# Redesigning an antibody Fv against a Gordonia Xre family protein

The target is a putative Xre family DNA binding protein from Gordonia: MIDYDTREAAFRAEMTADERAESDARTKNIELQGHLAQVTYDARTRAGLTLADLAERIGEPVDFVEDIEDSGVTPTIELLDRIARACGERLTFTFTAA

The starting binder is an antibody Fv: VH: EVKLEESGGGLVQPGGSMKLSCVASGFSLGRYLMNWVRQSPEKGLEWVAEIGFFGPDIVTYYAESVKGRFTISSDKSKRSVYLQMNNLRAEDTGIYFCSLSTKGSDYWGQGTLVTVSS VL: QAVVTQESALTTSPGETVTLTCRSSTGAGGEYSSFNWVQEKPDHLFTGLIGGTTNRLPGVPARFSGSLIGDKAALTITGAQTDDEAIYFCALTAANSDVFGGGTKLTVL

In silico complex, binder last:
């Protein structure tokens, strides 16, 4: 078993203060982006769609859909709603206690 | 539900090449490690290679015994991690597992057998 | 090169407390290292137990605990159960490498 926290600490210790600040700024929403990436991937694959199929249905470039699923961007709620409908699903969300 | 599945193992001659695949889904992307670990009767468990995702930063690490011969890579759109193994030797024989490490979690696949024999 | 050493085998009985140990030839490590524990059951069923030397992973029973006693990592099972019979591997995670021990076969009679 390899410990994530130990490896991350070692990696960050090799960064300069400027590099850490830039990395932190680029990862501000990293947990949300990762979650939305997986939700999108799961909906698309449940529907049996390729990346190109989904891109066509939602009217976006294929590389943009790929960016969403690779956690490279944060989609808007409007875009998530279009993705859900394209996959034959409905967008819902709730807040839960931490 | 986190799911891991290895594939691509088999019989190969010394000096040959083989590519292993691990499909991993059901977890939040962005912060995780994917590792290859092998098991043999002679050496027990042996760490082989790692690809780490620390937000936008991607790093790879290799065991000394495989440096220059093995390459770990990923294709996030296929939720896949690969291990390209070149110049295989008898001591590379074993069951190869992929493992996923996230903050506070650890998951293992079922393994794929690699046999290097003349 | 680090060598991680574990007991080859230990025997306990249901309800007893048993401690498995793990030592690295390079010592307890530093800020950027940790000892971790994984359980193997037949057939090659691996379950992570302890990360970061002391952190019990989600879903792992409370009877399992990890500690550092001097320069040794320890896995303690408080109130062993018959289904705890398994092979337990210790691993040292360092800055850019991982080293597994030989595993301890725990028998619960």
């Amino acid at each position: 078993m390899i410990d994530y926290d130990t490896r991350e600490a070692a990696f960050r210790a090799e960064m300069t203060a400027d590099e850490r600040a830039e990395s932190d700024a680029r990862t501000k929403n990293i947990e949300l982006q990762g979650h939305l990436a997986q939700v999108t991937y799961d909906a698309r694959t449940r529907a049996g769609l390729t990346l190109a199929d989904l891109a066509e249905r939602i009217g976006e470039p294929v590389d943009f859909v790929e960016d969403i699923e690779d956690s490279g961007v944060t989609p808007t709620i409007e875009l998530l709603d279009r993705i859900a409908r394209a996959c034959g699903e409905r967008l819902t969300f709730t807040f839960t206690a931490a | 539900e986190v799911k891991l599945e290895e594939s691509g193992g088999g019989l190969v001659q010394p000096g040959g090449s083989m590519k292993l695949s691990c499909v991993a889904s059901g977890f939040s992307l962005g912060r995780y490690l994917m590792n290859w670990v092998r098991q043999s009767p002679e050496k027990g468990l042996e760490w082989v290679a790692e690809i780490g995702f620390f937000g936008p930063d991607i790093v790879t690490y290799y065991a000394e015994s495989v440096k220059g011969r093995f390459t770990i890579s990923s294709d996030k759109s296929k939720r896949s991690v690969y291990l390209q193994m070149n110049n295989l030797r008898a001591e590379d024989t074993g069951i190869y597992f992929c493992s996923l490490s996230t903050k506070g979690s650890d998951y293992w696949g079922q393994g794929t057998l690699v046999t290097v024999s003349s | 090169q680090a060598v991680v050493t574990q007991e080859s085998a230990l025997t306990t009985s249901p309800g007893e407390t048993v401690t498995l140990t793990c030592r690295s030839s390079t010592g307890a490590g530093g800020e950027y290292s940790s000892f971790n524990w994984v359980q193997e059951k037949p057939d090659h069923l691996f379950t992570g137990l302890i990360g970061g030397t002391t952190n019990r992973l989600p879903g792992v029973p409370a009877r399992f605990s990890g500690s550092l006693i001097g320069d040794k990592a320890a896995l303690t099972i408080t109130g062993a159960q018959t289904d705890d019979e398994a092979i337990y591997f210790c691993a040292l995670t360092a800055a850019n490498s991982d080293v597994f021990g030989g595993g301890t076969k725990l028998t619960v009679l």

The site is mostly helical. The target's N-terminal stretch, M1 to F11, meets both the heavy chain (HC) and the light chain (LC), with its R7 held by salt bridges and hydrogen bonds. The HC also reaches across to target S23, T27, Q38 and D70.

Numbering is sequential along each chain, and residues without an HC or LC label belong to the target. Nothing here has been made or tested in a lab: all structures and binding outcomes are computational predictions.

## HC F54Y

HC F54, in CDR-H2, rests against Y4, R7, E8 and F11. The predicted effect of F54Y on binding is positive, and this becomes the running best.

The tyrosine keeps Y4, E8 and F11 but leaves R7. Its hydroxyl may suit this partly charged surface, though no new hydrogen bond appears to confirm that.

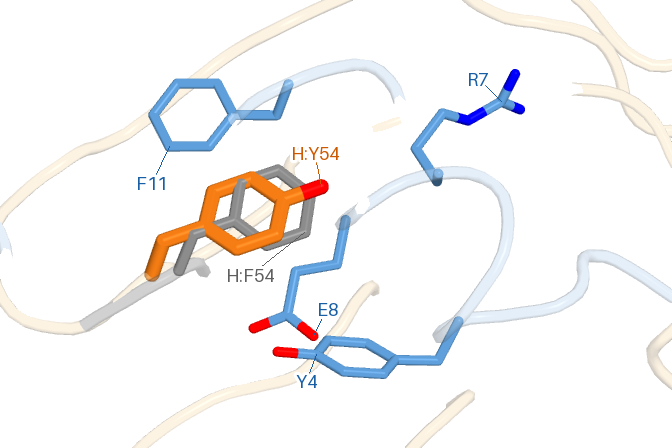
HC F54Y near target Y4, R7, E8 and F11, with the old side chain gray, the new one orange and the target's residues blue. Only one of the repeated predictions is pictured each time, with dashes for its possible hydrogen bonds; the text goes by what most predictions agree on, which may be fewer bonds.

## HC L29W

HC L29, in CDR-H1, leans on Q38. Here's the deal with L29W: it is predicted to bind worse, so leucine stays.

The tryptophan hydrogen bonds to Q38, but HC R79 loses its own bond to that residue. The larger side chain seems merely to trade one interaction for another.

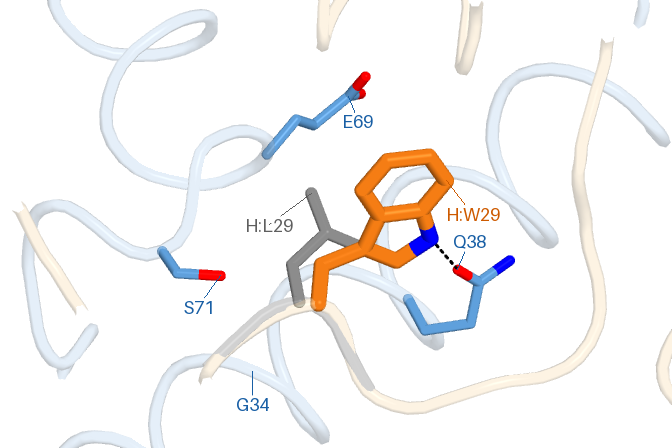
HC L29W beside target G34, Q38, E69 and S71.

## HC F27D/G55F/D57M

In CDR-H1, HC F27 grazes Q38. In CDR-H2, HC G55 skims T27 and I30, while HC D57 touches F11 and forms a salt bridge with R26. Carrying these changes, the modelled complex appears more stable than the running best, and all three go forward.

HC D27 hydrogen bonds to H35 and lies against Q38. HC F55 spreads over R26, D67, D70 and G72, and HC M57 gives up the salt bridge while adding a nonpolar contact with M15. Any of these could contribute to the gain.

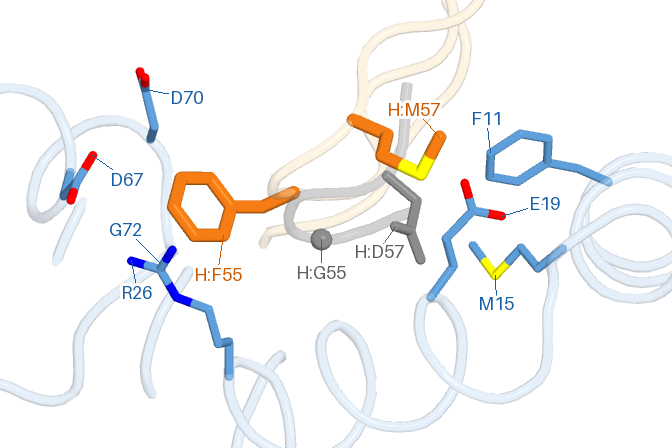
HC G55F/D57M among target F11, M15, E19, R26, D67, D70 and G72.

## LC Y32F

LC Y32, in CDR-L1, covers A9, A10 and A13. According to the prediction, Y32F binds about as well as the running best, which keeps its tyrosine.

Phenylalanine covers the same alanines. Their methyl groups offer no hydrogen bond partner, which probably makes the hydroxyl dispensable.

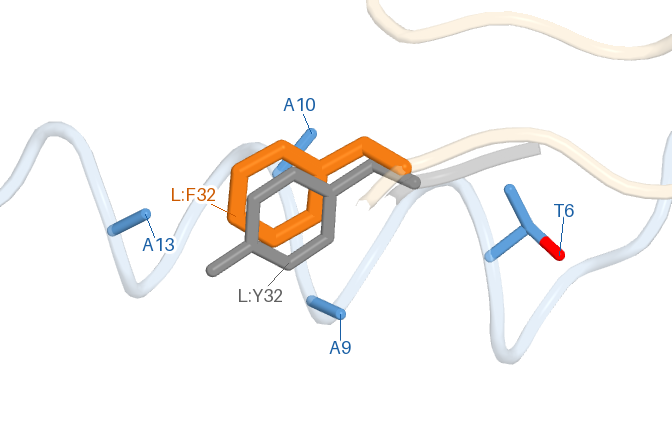
LC Y32F next to target T6, A9, A10 and A13.

## HC D106R

HC D106, in CDR-H3, touches M1. The computed verdict on D106R is reduced binding, and the aspartate stays.

The arginine keeps M1 and gains a salt bridge with D3, but HC D27 loses H35 and Q38. Fitting the long side chain may shift the antibody enough to cost contacts elsewhere.

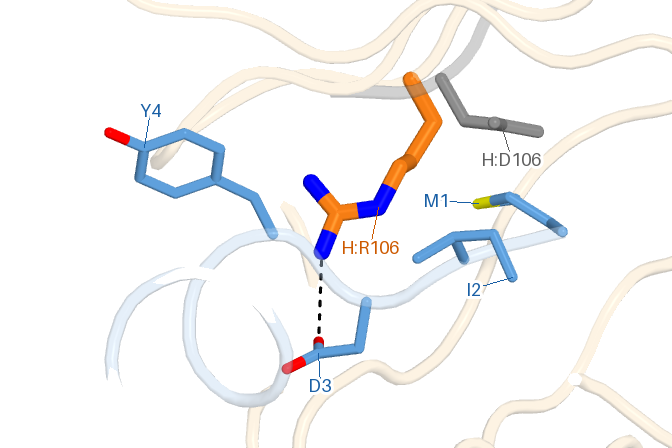
HC D106R by target M1, I2, D3 and Y4.

## HC R31K

HC R31, in CDR-H1, lies along Y4, T27 and I30, pairs with E8 and hydrogen bonds to S23 and T27. The R31K variant is predicted to be a worse binder than the running best, so it is dropped.

Lysine preserves the packing and the salt bridge but loses both hydrogen bonds. Charge alone seems insufficient: arginine's broad guanidinium group can serve several partners at once.

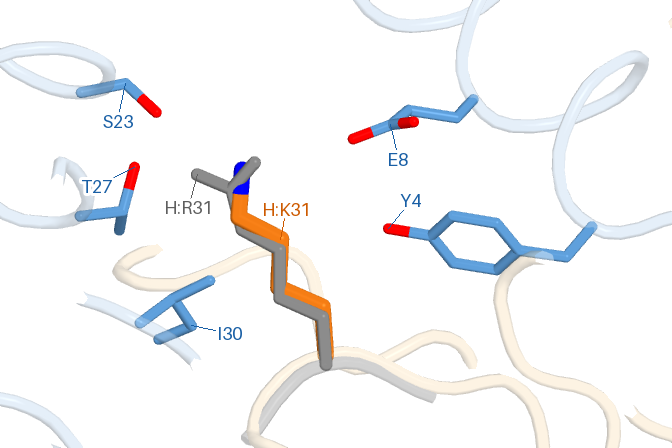
HC R31K among target Y4, E8, S23, T27 and I30.

## HC D27S/Y54F and LC A95V

HC D27 holds H35 and Q38, and HC Y54 sits against Y4, E8 and F11. LC A95, in CDR-L3, makes a backbone hydrogen bond to R7. The predicted effect of this trio is strongly negative, and none is kept.

HC S27 bonds to Q38 but loses H35, HC F54 regains R7, and LC V95 no longer bonds to R7. Undoing F54Y plausibly hurts, as may the lost bonds, but their shares cannot be separated.

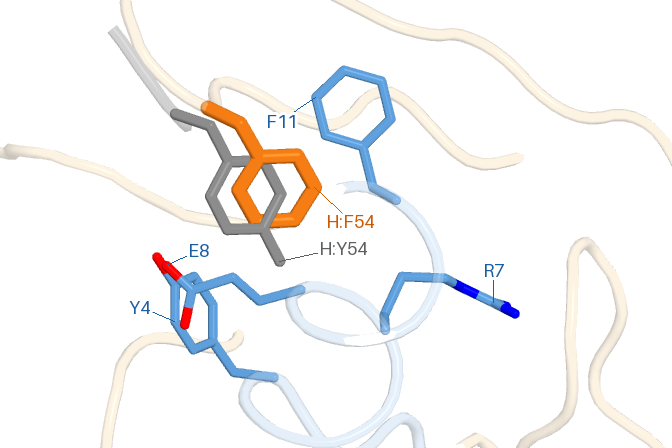
HC Y54F near target Y4, R7, E8 and F11.

## HC D27L/R31T and LC T93V

HC D27 bonds to H35, and HC R31 to E8, S23 and T27. LC T93, in CDR-L3, touches T6 and hydrogen bonds to the backbone of M1 and D3. This variant is expected to bind far worse and is set aside.

It has no reliable modelled pose from which to read contacts. Leucine and valine cannot make side-chain hydrogen bonds, and threonine lacks arginine's reach and charge, so several polar anchors probably go together.

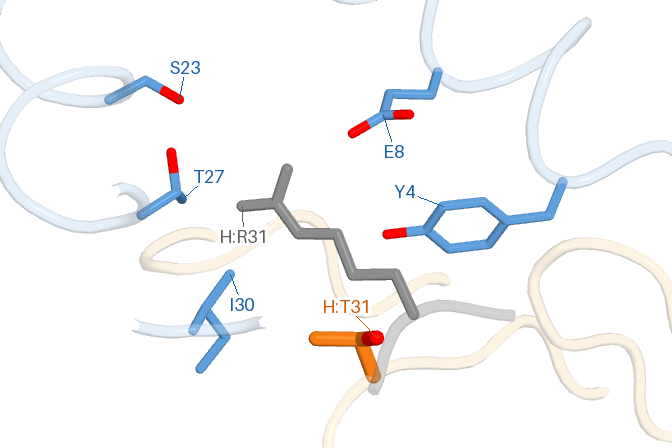
HC R31T with target Y4, E8, S23, T27 and I30.

## HC Y32L/P56N and LC S97N

HC Y32 brushes Y4 and HC P56 brushes R26, while LC S97 makes a backbone hydrogen bond to R7. With these changes, the predicted complex appears far less stable than the running best, which stands.

The prediction settles on no trustworthy arrangement, and the sparse original contacts do little to explain why. These residues may help shape their loops.

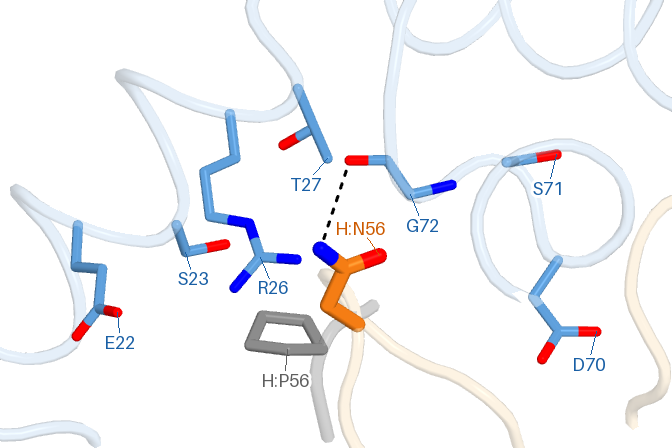
HC P56N with target E22, S23, R26, T27, D70, S71 and G72.

## HC T102F/K103F and LC S34H

In CDR-H3, HC T102 grazes Y4, while HC K103 lies against Y4 and forms a salt bridge with D5. LC S34 hydrogen bonds to T6. The prediction has this variant binding far worse than the running best, so it goes no further.

Its placement on the target is uncertain. The changes remove the charge that pairs with D5 and bring three rings toward the N-terminal helix, possibly crowding it.

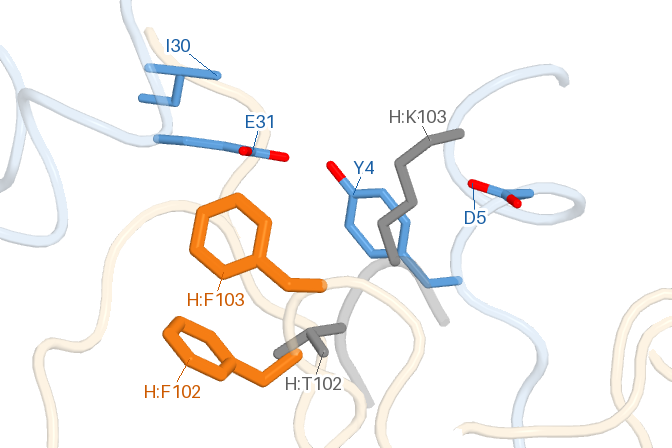
HC T102F/K103F near target Y4, D5, I30 and E31, with the variant laid onto the earlier design's pose.

## HC F55G

HC F55 contacts R26, D67, D70 and G72. The computed verdict on returning it to glycine is sharply reduced binding, and phenylalanine stays.

Without the ring, no dependable pose emerges. This lone change suggests that the running best relies on HC F55, probably to bridge separate stretches of the target. Earlier designs did dock with glycine here, so that reliance appears to depend on the accompanying changes.

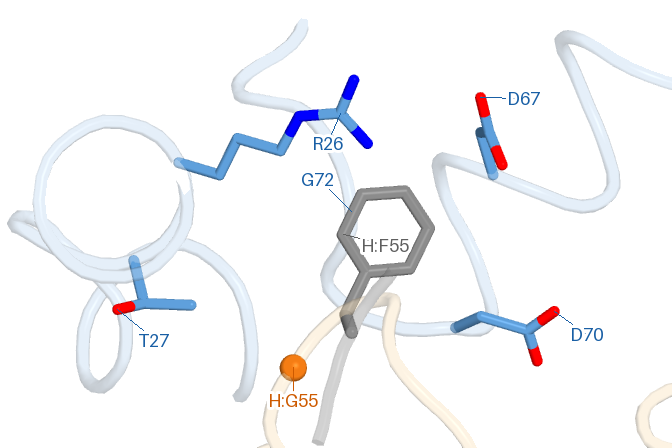
HC F55G with target R26, T27, D67, D70 and G72.

## LC N36R

LC N36, in CDR-L1, touches M1. Against this target, N36R is a worse predicted binder than the running best and is not retained.

The arginine adds a hydrogen bond to the I2 backbone and a salt bridge with D3. Meanwhile, HC R31 loses Y4 and E8, and HC D27 loses Q38. As with HC D106R, reaching D3 seems to unsettle other parts of the interface.

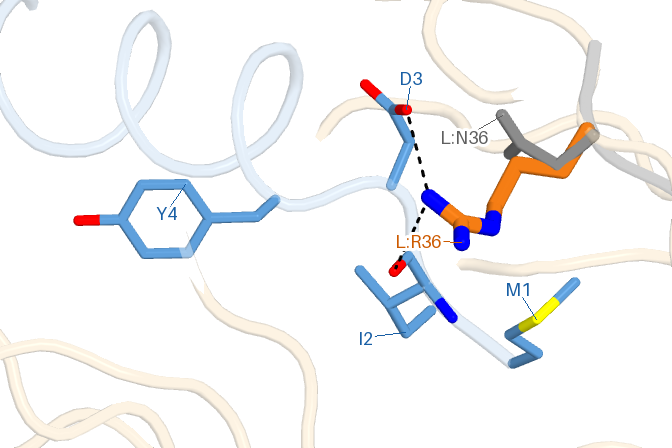
LC N36R beside target M1, I2, D3 and Y4.

## HC G30Y/K103R and LC G51T

HC G30 lies lightly against I30, G34 and S71, and HC K103 contacts Y4 and D5. LC G51, in the framework, just reaches M1 and D3. The modelled effect on binding is strongly negative, leaving the running best unchanged.

Both replacements for glycine press more closely on their neighbours, and HC R103 keeps the D5 salt bridge. Yet HC D27 loses H35 and Q38. The added bulk may displace CDR-H1, though no single change can be blamed.

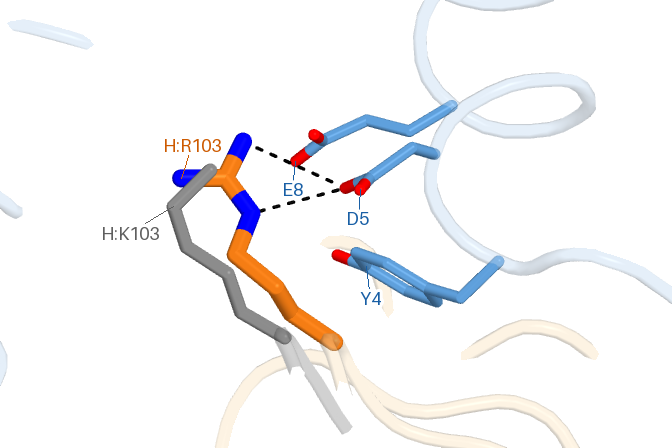
HC K103R near target Y4, D5 and E8.

## HC L33F

HC L33, in CDR-H1, nestles among I2, Y4 and R7. Here the prediction is that L33F binds better, making it the new running best.

Phenylalanine has the same partners, but its flat ring may fill the space between them more fully. Nearby, HC Y54 gains a hydrogen bond to E8 and the HC F55 backbone gains one to S23, while HC R31 gives up its E8 salt bridge.

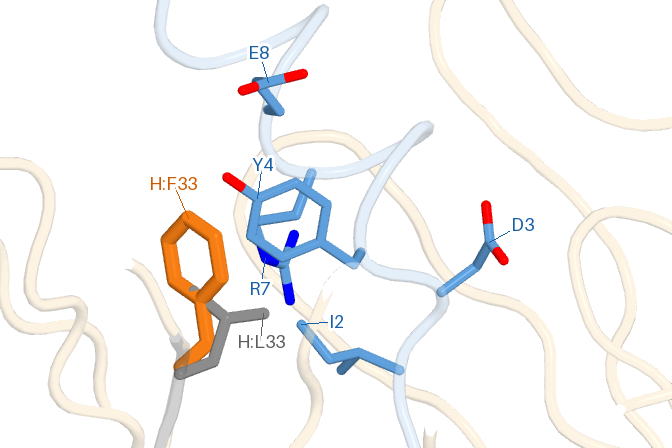
HC L33F among target I2, D3, Y4, R7 and E8.

## HC F33I

HC F33 now occupies the space by I2, Y4 and R7. Carrying F33I, the computed complex appears far less stable than the running best, so the ring stays.

Isoleucine meets the same residues, but HC D27 loses its bond to H35 and HC R31 its bond to T27. Leucine, phenylalanine and isoleucine are all hydrophobic, so shape probably decides. Isoleucine branches next to the backbone and may sit awkwardly in this loop.

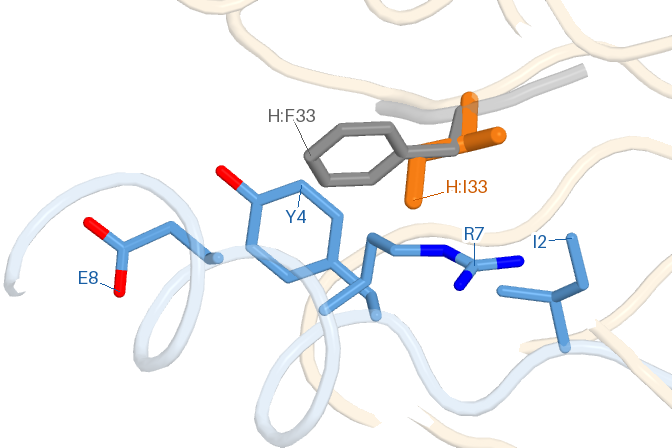
HC F33I beside target I2, Y4, R7 and E8.

## HC D27F/Y54F/S101G

HC D27 hydrogen bonds to H35, HC Y54 to E8 and R12, and HC S101, in CDR-H3, to the I2 backbone. According to the prediction, this variant binds far worse than the running best, and it is discarded.

HC F27 only skims Q38, HC F54 retains just F11, and HC G101 merely brushes Y4. Each change removes a hydrogen bonding group, and the combined loss probably explains the drop.

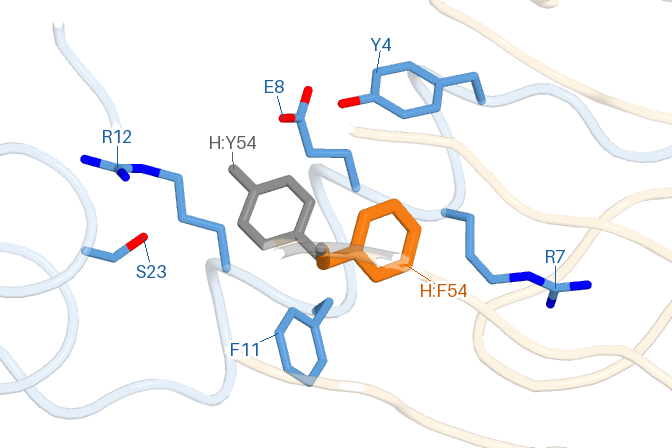
HC Y54F with target Y4, R7, E8, F11, R12 and S23.

## HC T102S/D106E and LC L57T

HC T102 grazes Y4 and HC D106 touches M1, while LC L57, in CDR-L2, makes faint contact with M1. The predicted verdict is reduced binding, and the running best stands.

HC S102 and HC E106 keep their predecessors' contacts, but LC T57 has no consistent partner. HC F33 also loses I2, and HC D27 loses Q38. These small shifts do not single out a cause.

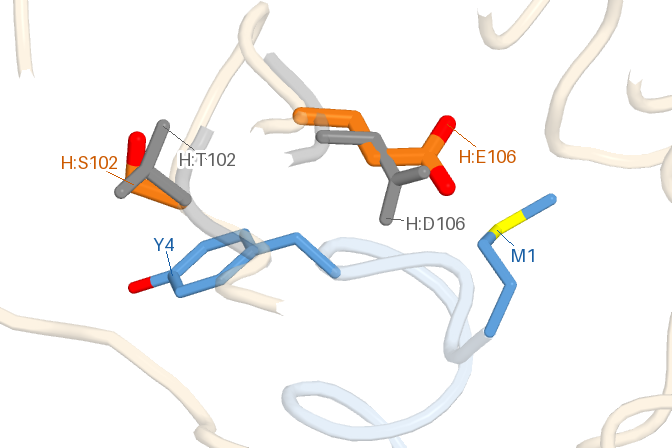
HC T102S/D106E near target M1 and Y4.

## The final design

The best design overall carries HC F27D/L33F/F54Y/G55F/D57M with an unchanged LC. It has a confidently modelled interface and is predicted to bind far better than the start.

Its sequence is: VH: EVKLEESGGGLVQPGGSMKLSCVASGDSLGRYFMNWVRQSPEKGLEWVAEIGFYFPMIVTYYAESVKGRFTISSDKSKRSVYLQMNNLRAEDTGIYFCSLSTKGSDYWGQGTLVTVSS VL: QAVVTQESALTTSPGETVTLTCRSSTGAGGEYSSFNWVQEKPDHLFTGLIGGTTNRLPGVPARFSGSLIGDKAALTITGAQTDDEAIYFCALTAANSDVFGGGTKLTVL

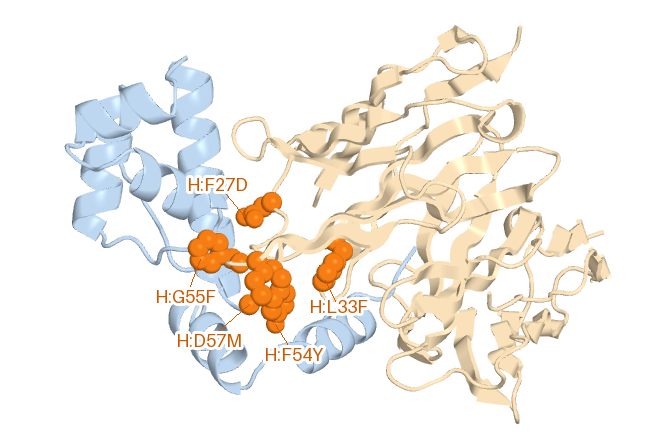
The whole final complex, with the target pale blue, the binder pale orange and the side chains that differ from the start as orange spheres.

## What this target wants from a binder

The predictions favor aromatic HC side chains at three places: phenylalanine at 33 against I2, Y4 and R7, tyrosine at 54 by E8, F11 and R12, and phenylalanine at 55 between R26 and the stretch around D70. They also favor arginine at HC 31, which reaches S23 and T27. Each has support from a single change. LC 32 accepts either tyrosine or phenylalanine over the alanine patch.

HC D27 at H35 and HC M57 at F11 and M15 belong to the favored design, though neither is tested alone. The same caution applies to the polar contacts retained throughout: HC E50 and the CDR-L3 backbone with R7, HC K103 with D5, HC S101 with I2, LC S34 with T6 and LC T93 with D3.

The predictions disfavor tryptophan at HC 29, isoleucine at HC 33, arginines reaching for D3 from HC 106 or LC 36, and removing several polar anchors together. A new hydrogen bond or salt bridge can accompany weaker predicted binding, so each change needs judging across the whole interface.